A binder at this site had to cover aromatic and aliphatic side chains, many of them on loops, while also satisfying the backbone groups and carboxylates scattered among them. The target was the LytR cell envelope-related transcriptional attenuator from Actinomycetospora, possibly a single domain of it. All structures and effects on binding described here were computed, not measured.

Target sequence: MGPPMGPSIAPGAADAGPPAVTSAVTVRVYNNSTIIGLADRAADELRRRGWNVVEVGNYPYGVIPVSTVYFRVGTEEEHAARVLAEQFGVRAMPRFEGIRDASPGLILIATRDWGAGTG

Starting antibody Fv: VH: QVQLVQSGGEVKKPGASVKVSCKASGYNSSIHGLSWVRQAPGQGLEWMGWINADLGQTKYAQKVQGRVSMTIDTHTSTANMELRSLRSDDTAVYYCAKDNPGLKSLTDWEALGVWGQGTTVTVSS VL: DVVMTQSPLSLPVTLGQPASISCRSSQSFVDSDSDSLLSWFQQRPGQSPRRLIYKVSKRASGVPDRFSGSGSGTDFTLKISRVEAEDVGVYYCMQMLIRPVTFGGGTKVEIK

Predicted starting complex, target first:
Amino acid sequence: MGPPMGPSIAPGAADAGPPAVTSAVTVRVYNNSTIIGLADRAADELRRRGWNVVEVGNYPYGVIPVSTVYFRVGTEEEHAARVLAEQFGVRAMPRFEGIRDASPGLILIATRDWGAGTG
Amino acid sequence: QVQLVQSGGEVKKPGASVKVSCKASGYNSSIHGLSWVRQAPGQGLEWMGWINADLGQTKYAQKVQGRVSMTIDTHTSTANMELRSLRSDDTAVYYCAKDNPGLKSLTDWEALGVWGQGTTVTVSS
Amino acid sequence: DVVMTQSPLSLPVTLGQPASISCRSSQSFVDSDSDSLLSWFQQRPGQSPRRLIYKVSKRASGVPDRFSGSGSGTDFTLKISRVEAEDVGVYYCMQMLIRPVTFGGGTKVEIK
Repeated sequence: MGPPMGPSIAPGAADAGPPAVTSAVTVRVYNNSTIIGLADRAADELRRRGWNVVEVGNYPYGVIPVSTVYFRVGTEEEHAARVLAEQFGVRAMPRFEGIRDASPGLILIATRDWGAGTG
Repeated sequence: QVQLVQSGGEVKKPGASVKVSCKASGYNSSIHGLSWVRQAPGQGLEWMGWINADLGQTKYAQKVQGRVSMTIDTHTSTANMELRSLRSDDTAVYYCAKDNPGLKSLTDWEALGVWGQGTTVTVSS
Repeated sequence: DVVMTQSPLSLPVTLGQPASISCRSSQSFVDSDSDSLLSWFQQRPGQSPRRLIYKVSKRASGVPDRFSGSGSGTDFTLKISRVEAEDVGVYYCMQMLIRPVTFGGGTKVEIK
């Protein structure tokens, strides 16, 4: 008994899509709200979509108007950030000055609008 | 490491304004966030507000809202706090304290890890 | 605003003996894998405050290992295992997770 018929075996079309973008970068998720556990929940949602969330924490510094994923310009993070932003209905932006030199990977700062854009 | 050097003490009359400066110098001297804290004679620490230069945001304690302005010039690594319409109960030592996100992980950021030497402001008739 | 209540307000201690300072918050902080942004500061007479402990229990650079922090939820403690003369001063806790930043009222440590 061979393996079950794989999902969606398109005959003869071995058009391998691009490598999974979710494995190309790491993600760090931070809560910029007063909603307890928001970043933990966001991280769980990201992990269910295959993102490698390596840190969850708080960004208590200022008010970011909408949930935003930050990326390093000119790196693989830029494409990954756009994919993540589309998936979750968040903004994608270059890193701002104060986080420019943080460790590589996407930085998702979630605020009270998290979940409003996911449909 | 970084040092925060503040402007000298001032004696002011009620109704005047004071501007206290805070300049960062030394290795790793960038200021992206800064809190101002004051201490009246014989009393505890009172947070006055903070500024986030990266987001262009300030937040002030309610007691001084409307009378205080905070700025950072990131080119010179110099911050200023101006307190207007001074009253006698504004007599205090005023401190700046560095409040930057952590370099490697945002969870290791500087929760007021570096303080200036303090600036005494005396408000008397 | 989160109210941070310290006890005792004044703590006379004998050199070489332990000391313990309590800080209680009016609200519980995040109880997930997130850090707690609870810090302890020392202010020696005539000096600026100096950070001793951050993230509840992490010693700042250059702070002697006789200082330790602990706690969770609403209850936090600073301990000095063996008090030295240079430890005289006022100690403050501070929370920075729930805006605005708030300080405890201070605990004055004196040598008996």

Numbering is sequential along each chain. Binder residues carry HC (heavy chain) or LC (light chain), and residues without a prefix belong to the target.

In the starting model, HC Trp50, HC Asn52 and HC Asp99 gathered around Tyr61, while CDR-H3 reached across to Tyr30 and Glu55. The light chain met Asn58 and Pro60. Each mutant was built on, and compared with, the best design so far, called the incumbent.

HC Asp54Asn was predicted to destabilize the complex severely. The CDR-H2 aspartate had rested against Phe96 and Glu97 and hydrogen-bonded to the Gly98 backbone, whereas the mutant could not be placed reliably. Since asparagine is nearly the same size, the carboxylate's charge or its strength as a hydrogen-bond acceptor probably mattered.

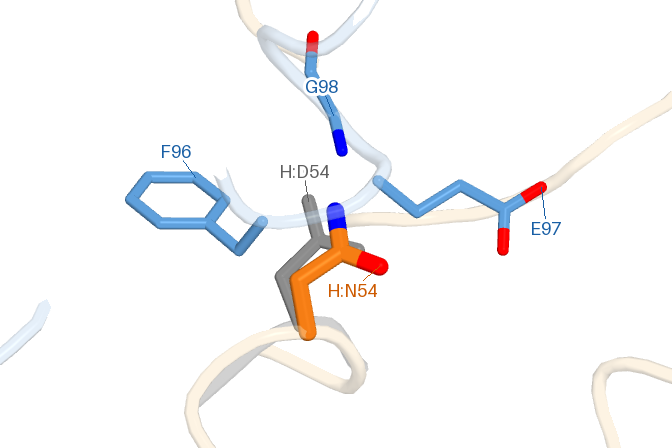
HC Asp54Asn beside Phe96, Glu97 and Gly98, with the old side chain gray, the new one orange and target residues blue. These views use one predicted model apiece and draw its polar contacts as dashes; the discussion ignores those that don't recur across predictions.

The predicted effect of HC Asn52Arg was negative. This CDR-H2 asparagine had both lain against Tyr61 and bonded to its backbone. With arginine, no dependable binding arrangement emerged, perhaps because a long, charged side chain could not reproduce that short-range fit.

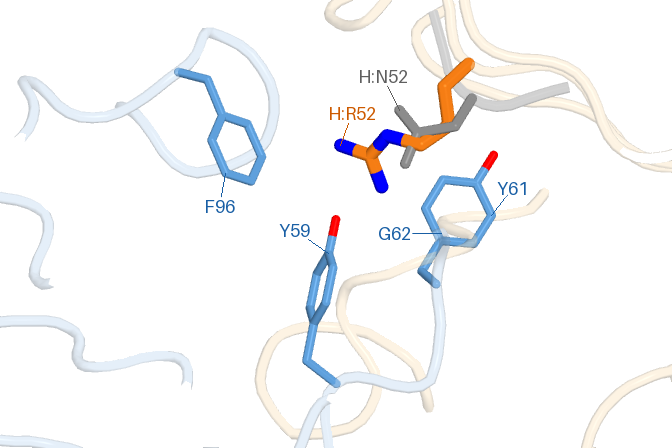
HC Asn52Arg laid onto the earlier design's pose, near Tyr59, Tyr61, Gly62 and Phe96.

LC Ser32Gly was predicted to be harmless, with no gain to carry forward. Serine and glycine alike only grazed Asp40 from CDR-L1, so the hydroxyl apparently contributed little in this background.

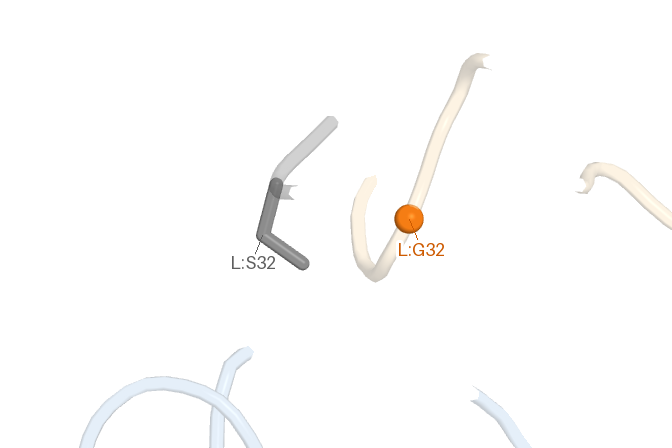
LC Ser32Gly, with the old binder laid onto the new pose and no target residue close enough to draw.

LC Asp33Arg came out level with the incumbent by the score. The CDR-L1 aspartate had brushed Asp40 and Val56, and arginine brushed only Val56. Reversing a charge near a target carboxylate can create a salt bridge, but none appeared here.

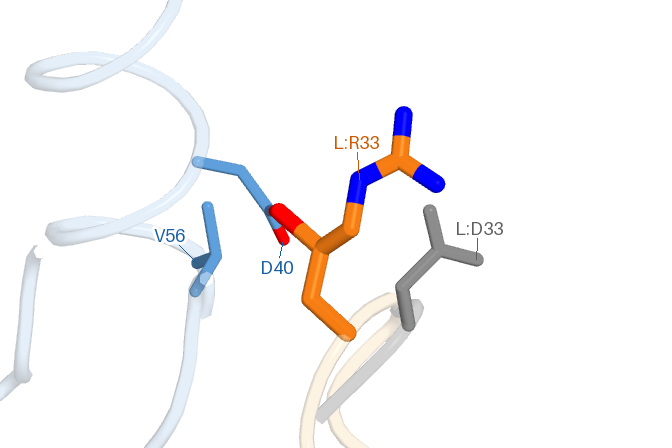
LC Asp33Arg with Asp40 and Val56.

For HC Asp99Glu + LC Arg99Leu, the predicted effect was neutral. The longer acid in CDR-H3 still lay against Tyr61, while leucine in CDR-L3 gave up arginine's hydrogen bond to the Pro60 backbone and found no steady partner. LC Met96 gained contact with Tyr61 as HC Trp109 lost Pro60, so gains and losses may have cancelled.

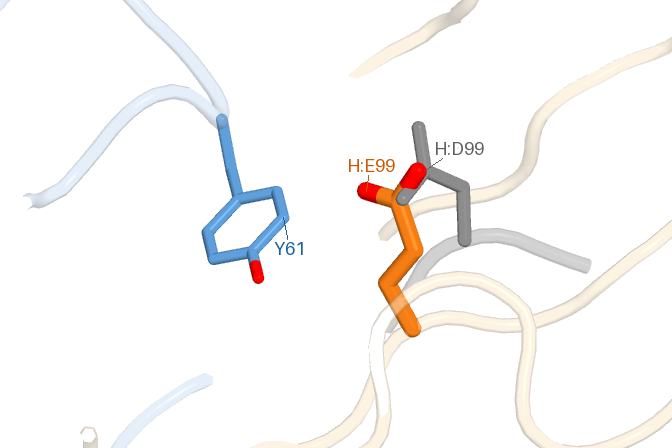
HC Asp99Glu next to Tyr61.

LC Asp33Ser was predicted neither to stabilize nor to destabilize the complex. Serine skimmed Val56, Gly57 and Asn58. Nearby, LC Val30 met Ile36 and the LC Ser32 backbone bonded to Asp40, but LC Asp31 also approached that acid, and the repulsion may have offset the new contacts.

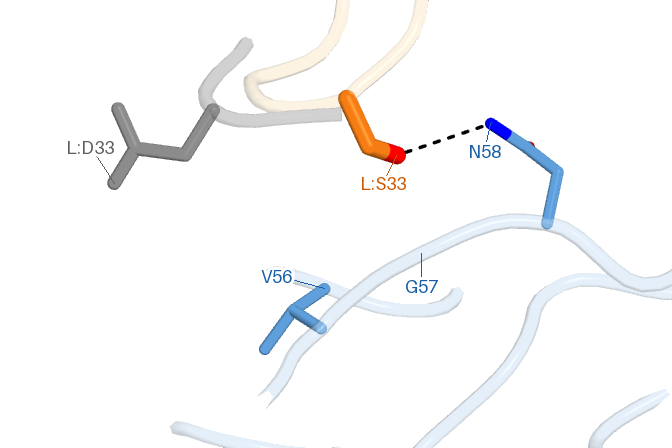
LC Asp33Ser alongside Val56, Gly57 and Asn58.

HC Trp109Pro + LC Leu37Ile was inferior by the score, leaving the starting design in place. The tryptophan had packed against Pro60, which the leucine touched only lightly, and the mutant's placement was uncertain. Proline would remove a broad ring and constrain the CDR-H3 backbone, a plausible cause, although neither edit was tested alone.

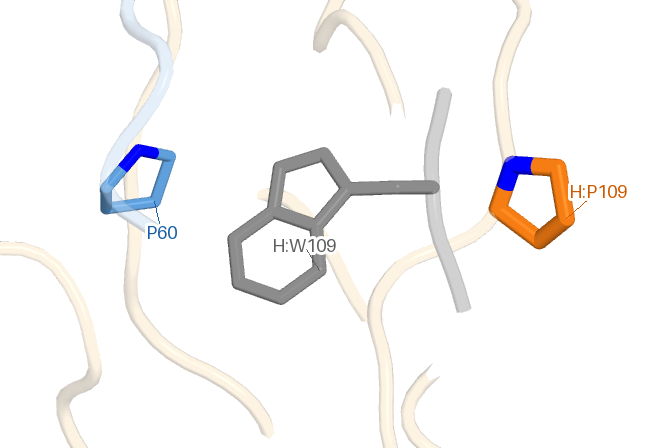
HC Trp109Pro laid onto the earlier design's pose, beside Pro60.

HC Gly33Ile was predicted to stabilize the complex greatly, and this mutant became the incumbent. Glycine in CDR-H1 had scarcely reached Tyr61, whereas isoleucine packed against it, probably filling a gap beside the ring with nonpolar surface. LC Met96 also met Tyr61, and LC Asp31 met Ile36. The gain came despite lost contacts from HC Asp54 to Glu97 and HC Gln57 to Val63, and a lost backbone hydrogen bond between HC Leu103 and Ala102.

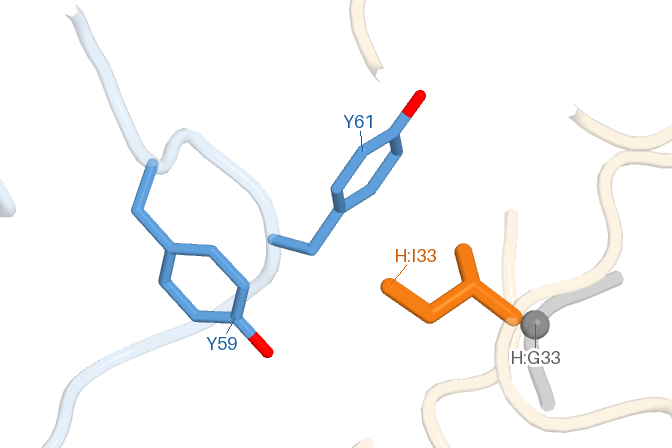
HC Gly33Ile with Tyr59 and Tyr61.

HC Ile31Leu + LC Asp35Asn was superior by the score, and both edits were kept. Neither residue at HC position 31 held a steady target contact. The new CDR-L1 asparagine edged up to Gly37 and Asn58, and HC Leu55 gained packing against Tyr59. Removing a charge from an acidic loop facing Asp40 may have helped, but these faint contacts did not establish which edit mattered.

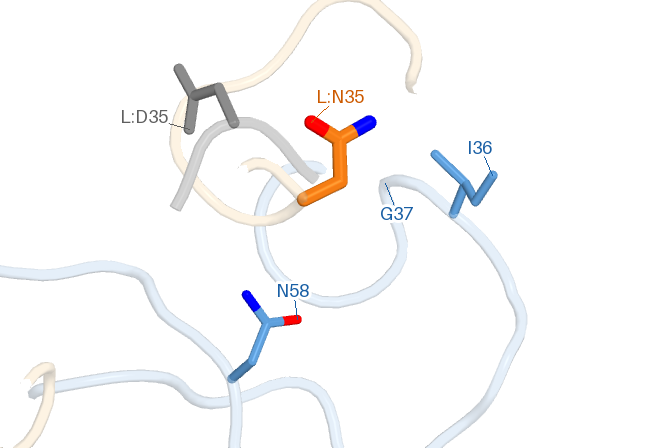
LC Asp35Asn near Ile36, Gly37 and Asn58, with the old binder laid onto the new pose.

HC Leu112Ala was predicted to be harmful. The leucine's marginal contact with Tyr61 disappeared, as did the packing of HC Leu55 against Tyr59. With so little direct contact at stake, its bulk may instead have supported the shape of CDR-H3.

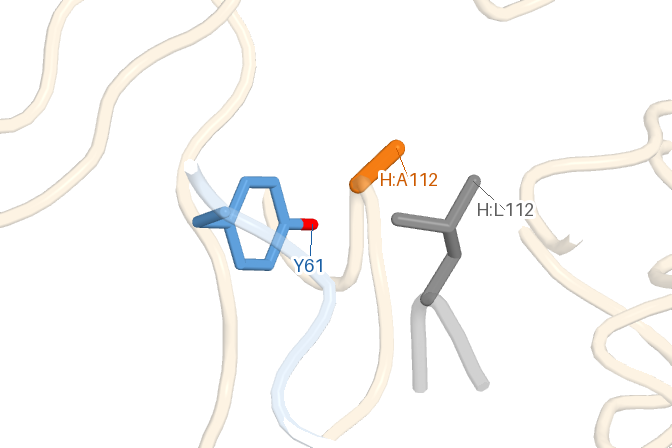
HC Leu112Ala and Tyr61.

The predicted effect of HC Trp50His + HC Gln57Leu was strongly negative. Histidine kept contact with Tyr61 but replaced tryptophan's packing against Gly62 with a hydrogen bond to its backbone. Leucine traded glutamine's bond to the Val63 backbone for contact with Gly62 and Ile64. The binder shifted, HC Leu55 left Gly62 and Ile64 for Phe96, and HC Trp109 lost Tyr59. Together, the edits seemed to upset the seating of CDR-H2.

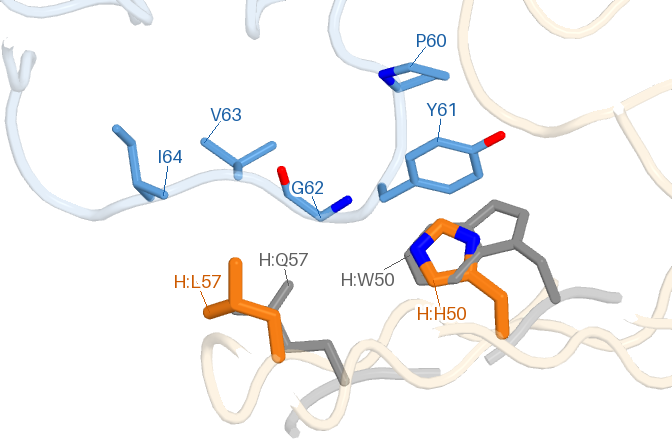
HC Trp50His + HC Gln57Leu along the target loop from Pro60 to Ile64.

HC Leu112Met + LC Arg99Pro roughly tied the incumbent by the score and was not retained. Methionine had no steady target contact, yet may have preserved bulk that alanine lacked. Proline surrendered arginine's hydrogen bonds to the Pro60 and Gly62 backbones and just reached Thr34, suggesting that those bonds were dispensable.

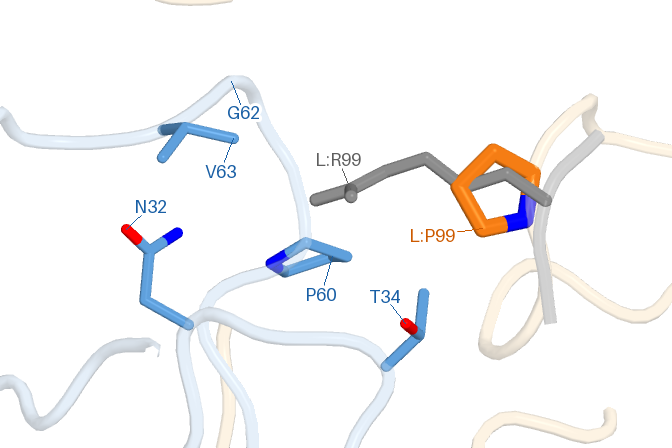
LC Arg99Pro among Asn32, Thr34, Pro60, Gly62 and Val63.

HC Thr107Leu + LC Arg99Pro was predicted to be helpful and became the incumbent. Threonine had lain against Glu55, while leucine settled among Tyr30, Ala102 and Ile107, a patch suited to a nonpolar side chain. HC Leu106 lost Tyr30, and the proline exchanged arginine's hydrogen bonds for packing against Thr34. The leucine was a plausible contributor, but proline's earlier appearance involved a different partner, so neither edit was isolated.

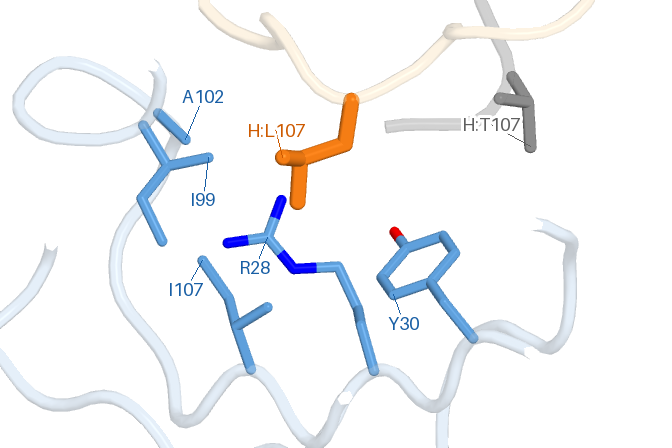
HC Thr107Leu near Arg28, Tyr30, Ile99, Ala102 and Ile107, with the old binder laid onto the new pose.

LC Asp31Ser had no appreciable predicted effect. The aspartate had no lasting target contact in this incumbent, and serine only skirted Ile36 and Gly37, consistent with a tolerant position at the rim.

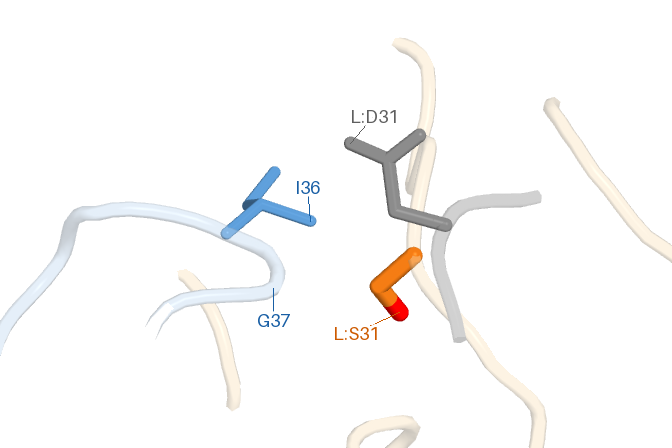
LC Asp31Ser beside Ile36 and Gly37.

The predicted effect of HC Glu110Gly was positive, and the edit was carried forward. Glutamate had packed against Asn58 and hydrogen-bonded to both its side chain and its backbone. Glycine gave all of this up and bonded to Tyr61 through its own backbone, while HC Trp109 lost a similar bond. Greater backbone freedom, or relief from partly burying a charge, may have outweighed the lost contacts.

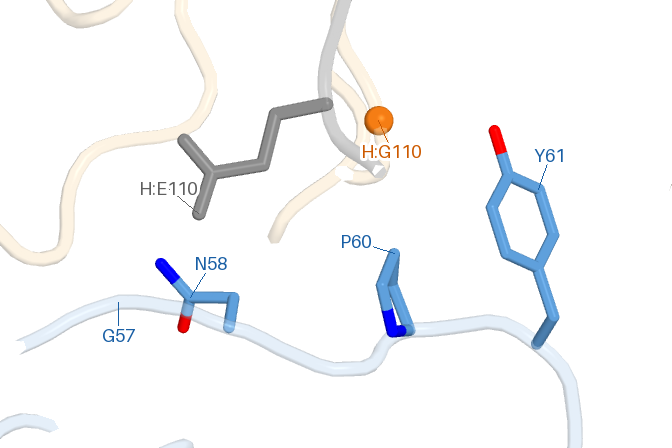
HC Glu110Gly with Gly57, Asn58, Pro60 and Tyr61.

HC Leu107Ser + HC Leu112Met was predicted to be harmless but did not displace the incumbent. Serine abandoned leucine's contacts with Tyr30, Ile99, Ala102 and Ile107 and hydrogen-bonded to Glu55, while methionine again made no steady contact. The HC Leu103 backbone gained bonds to Ser103, and LC Asp31 replaced LC Val30 against Ile36. Polar contacts apparently could compensate for the lost nonpolar packing.

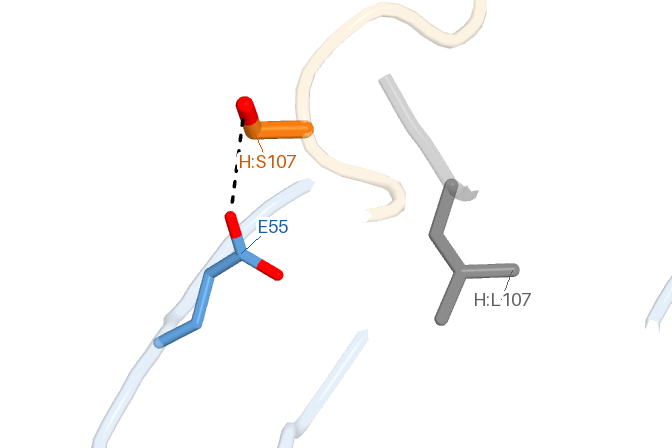
HC Leu107Ser near Glu55, with the old binder laid onto the new pose.

The best design overall was far superior to the start by the score and had a confidently modelled interface. It carried HC Ile31Leu + HC Gly33Ile + HC Thr107Leu + HC Glu110Gly + LC Asp35Asn + LC Arg99Pro.

Final sequence: VH: QVQLVQSGGEVKKPGASVKVSCKASGYNSSLHILSWVRQAPGQGLEWMGWINADLGQTKYAQKVQGRVSMTIDTHTSTANMELRSLRSDDTAVYYCAKDNPGLKSLLDWGALGVWGQGTTVTVSS VL: DVVMTQSPLSLPVTLGQPASISCRSSQSFVDSDSNSLLSWFQQRPGQSPRRLIYKVSKRASGVPDRFSGSGSGTDFTLKISRVEAEDVGVYYCMQMLIPPVTFGGGTKVEIK

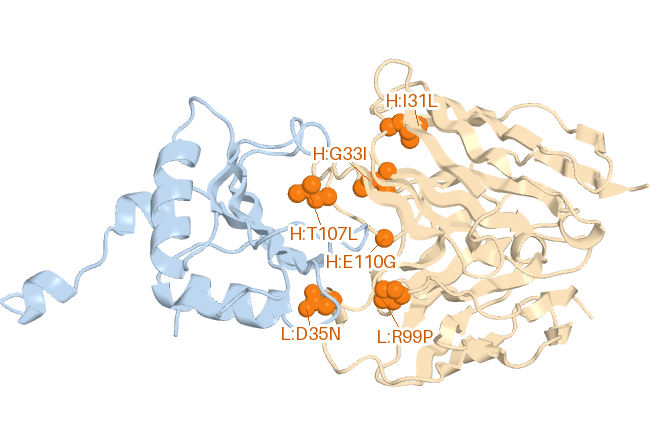
The whole final complex, with the target pale blue, the binder pale orange and side chains that differ from the start as orange spheres.

Above all, the predictions favored enclosing Tyr61. A branched nonpolar side chain at HC position 33 gave the largest gain, joining HC Trp50, HC Asn52, HC Asp99, HC Trp109 and LC Met96 around that residue, with glycine at HC position 110 supplying a backbone bond. They also favored the original CDR-H2, with a short amide at HC position 52, a carboxylate at HC position 54 facing the Gly98 backbone, and the pair of HC Trp50 and HC Gln57 intact.

HC position 107 accommodated leucine against the Tyr30 patch or, in a paired mutant, serine against Glu55, while HC position 112 appeared to need a sizeable nonpolar side chain. Edits at LC positions 31 to 33 made little predicted difference. The changes to avoid were neutralizing HC Asp54, putting arginine at HC position 52, trimming HC Leu112 to alanine, and the paired edits that removed either interface tryptophan.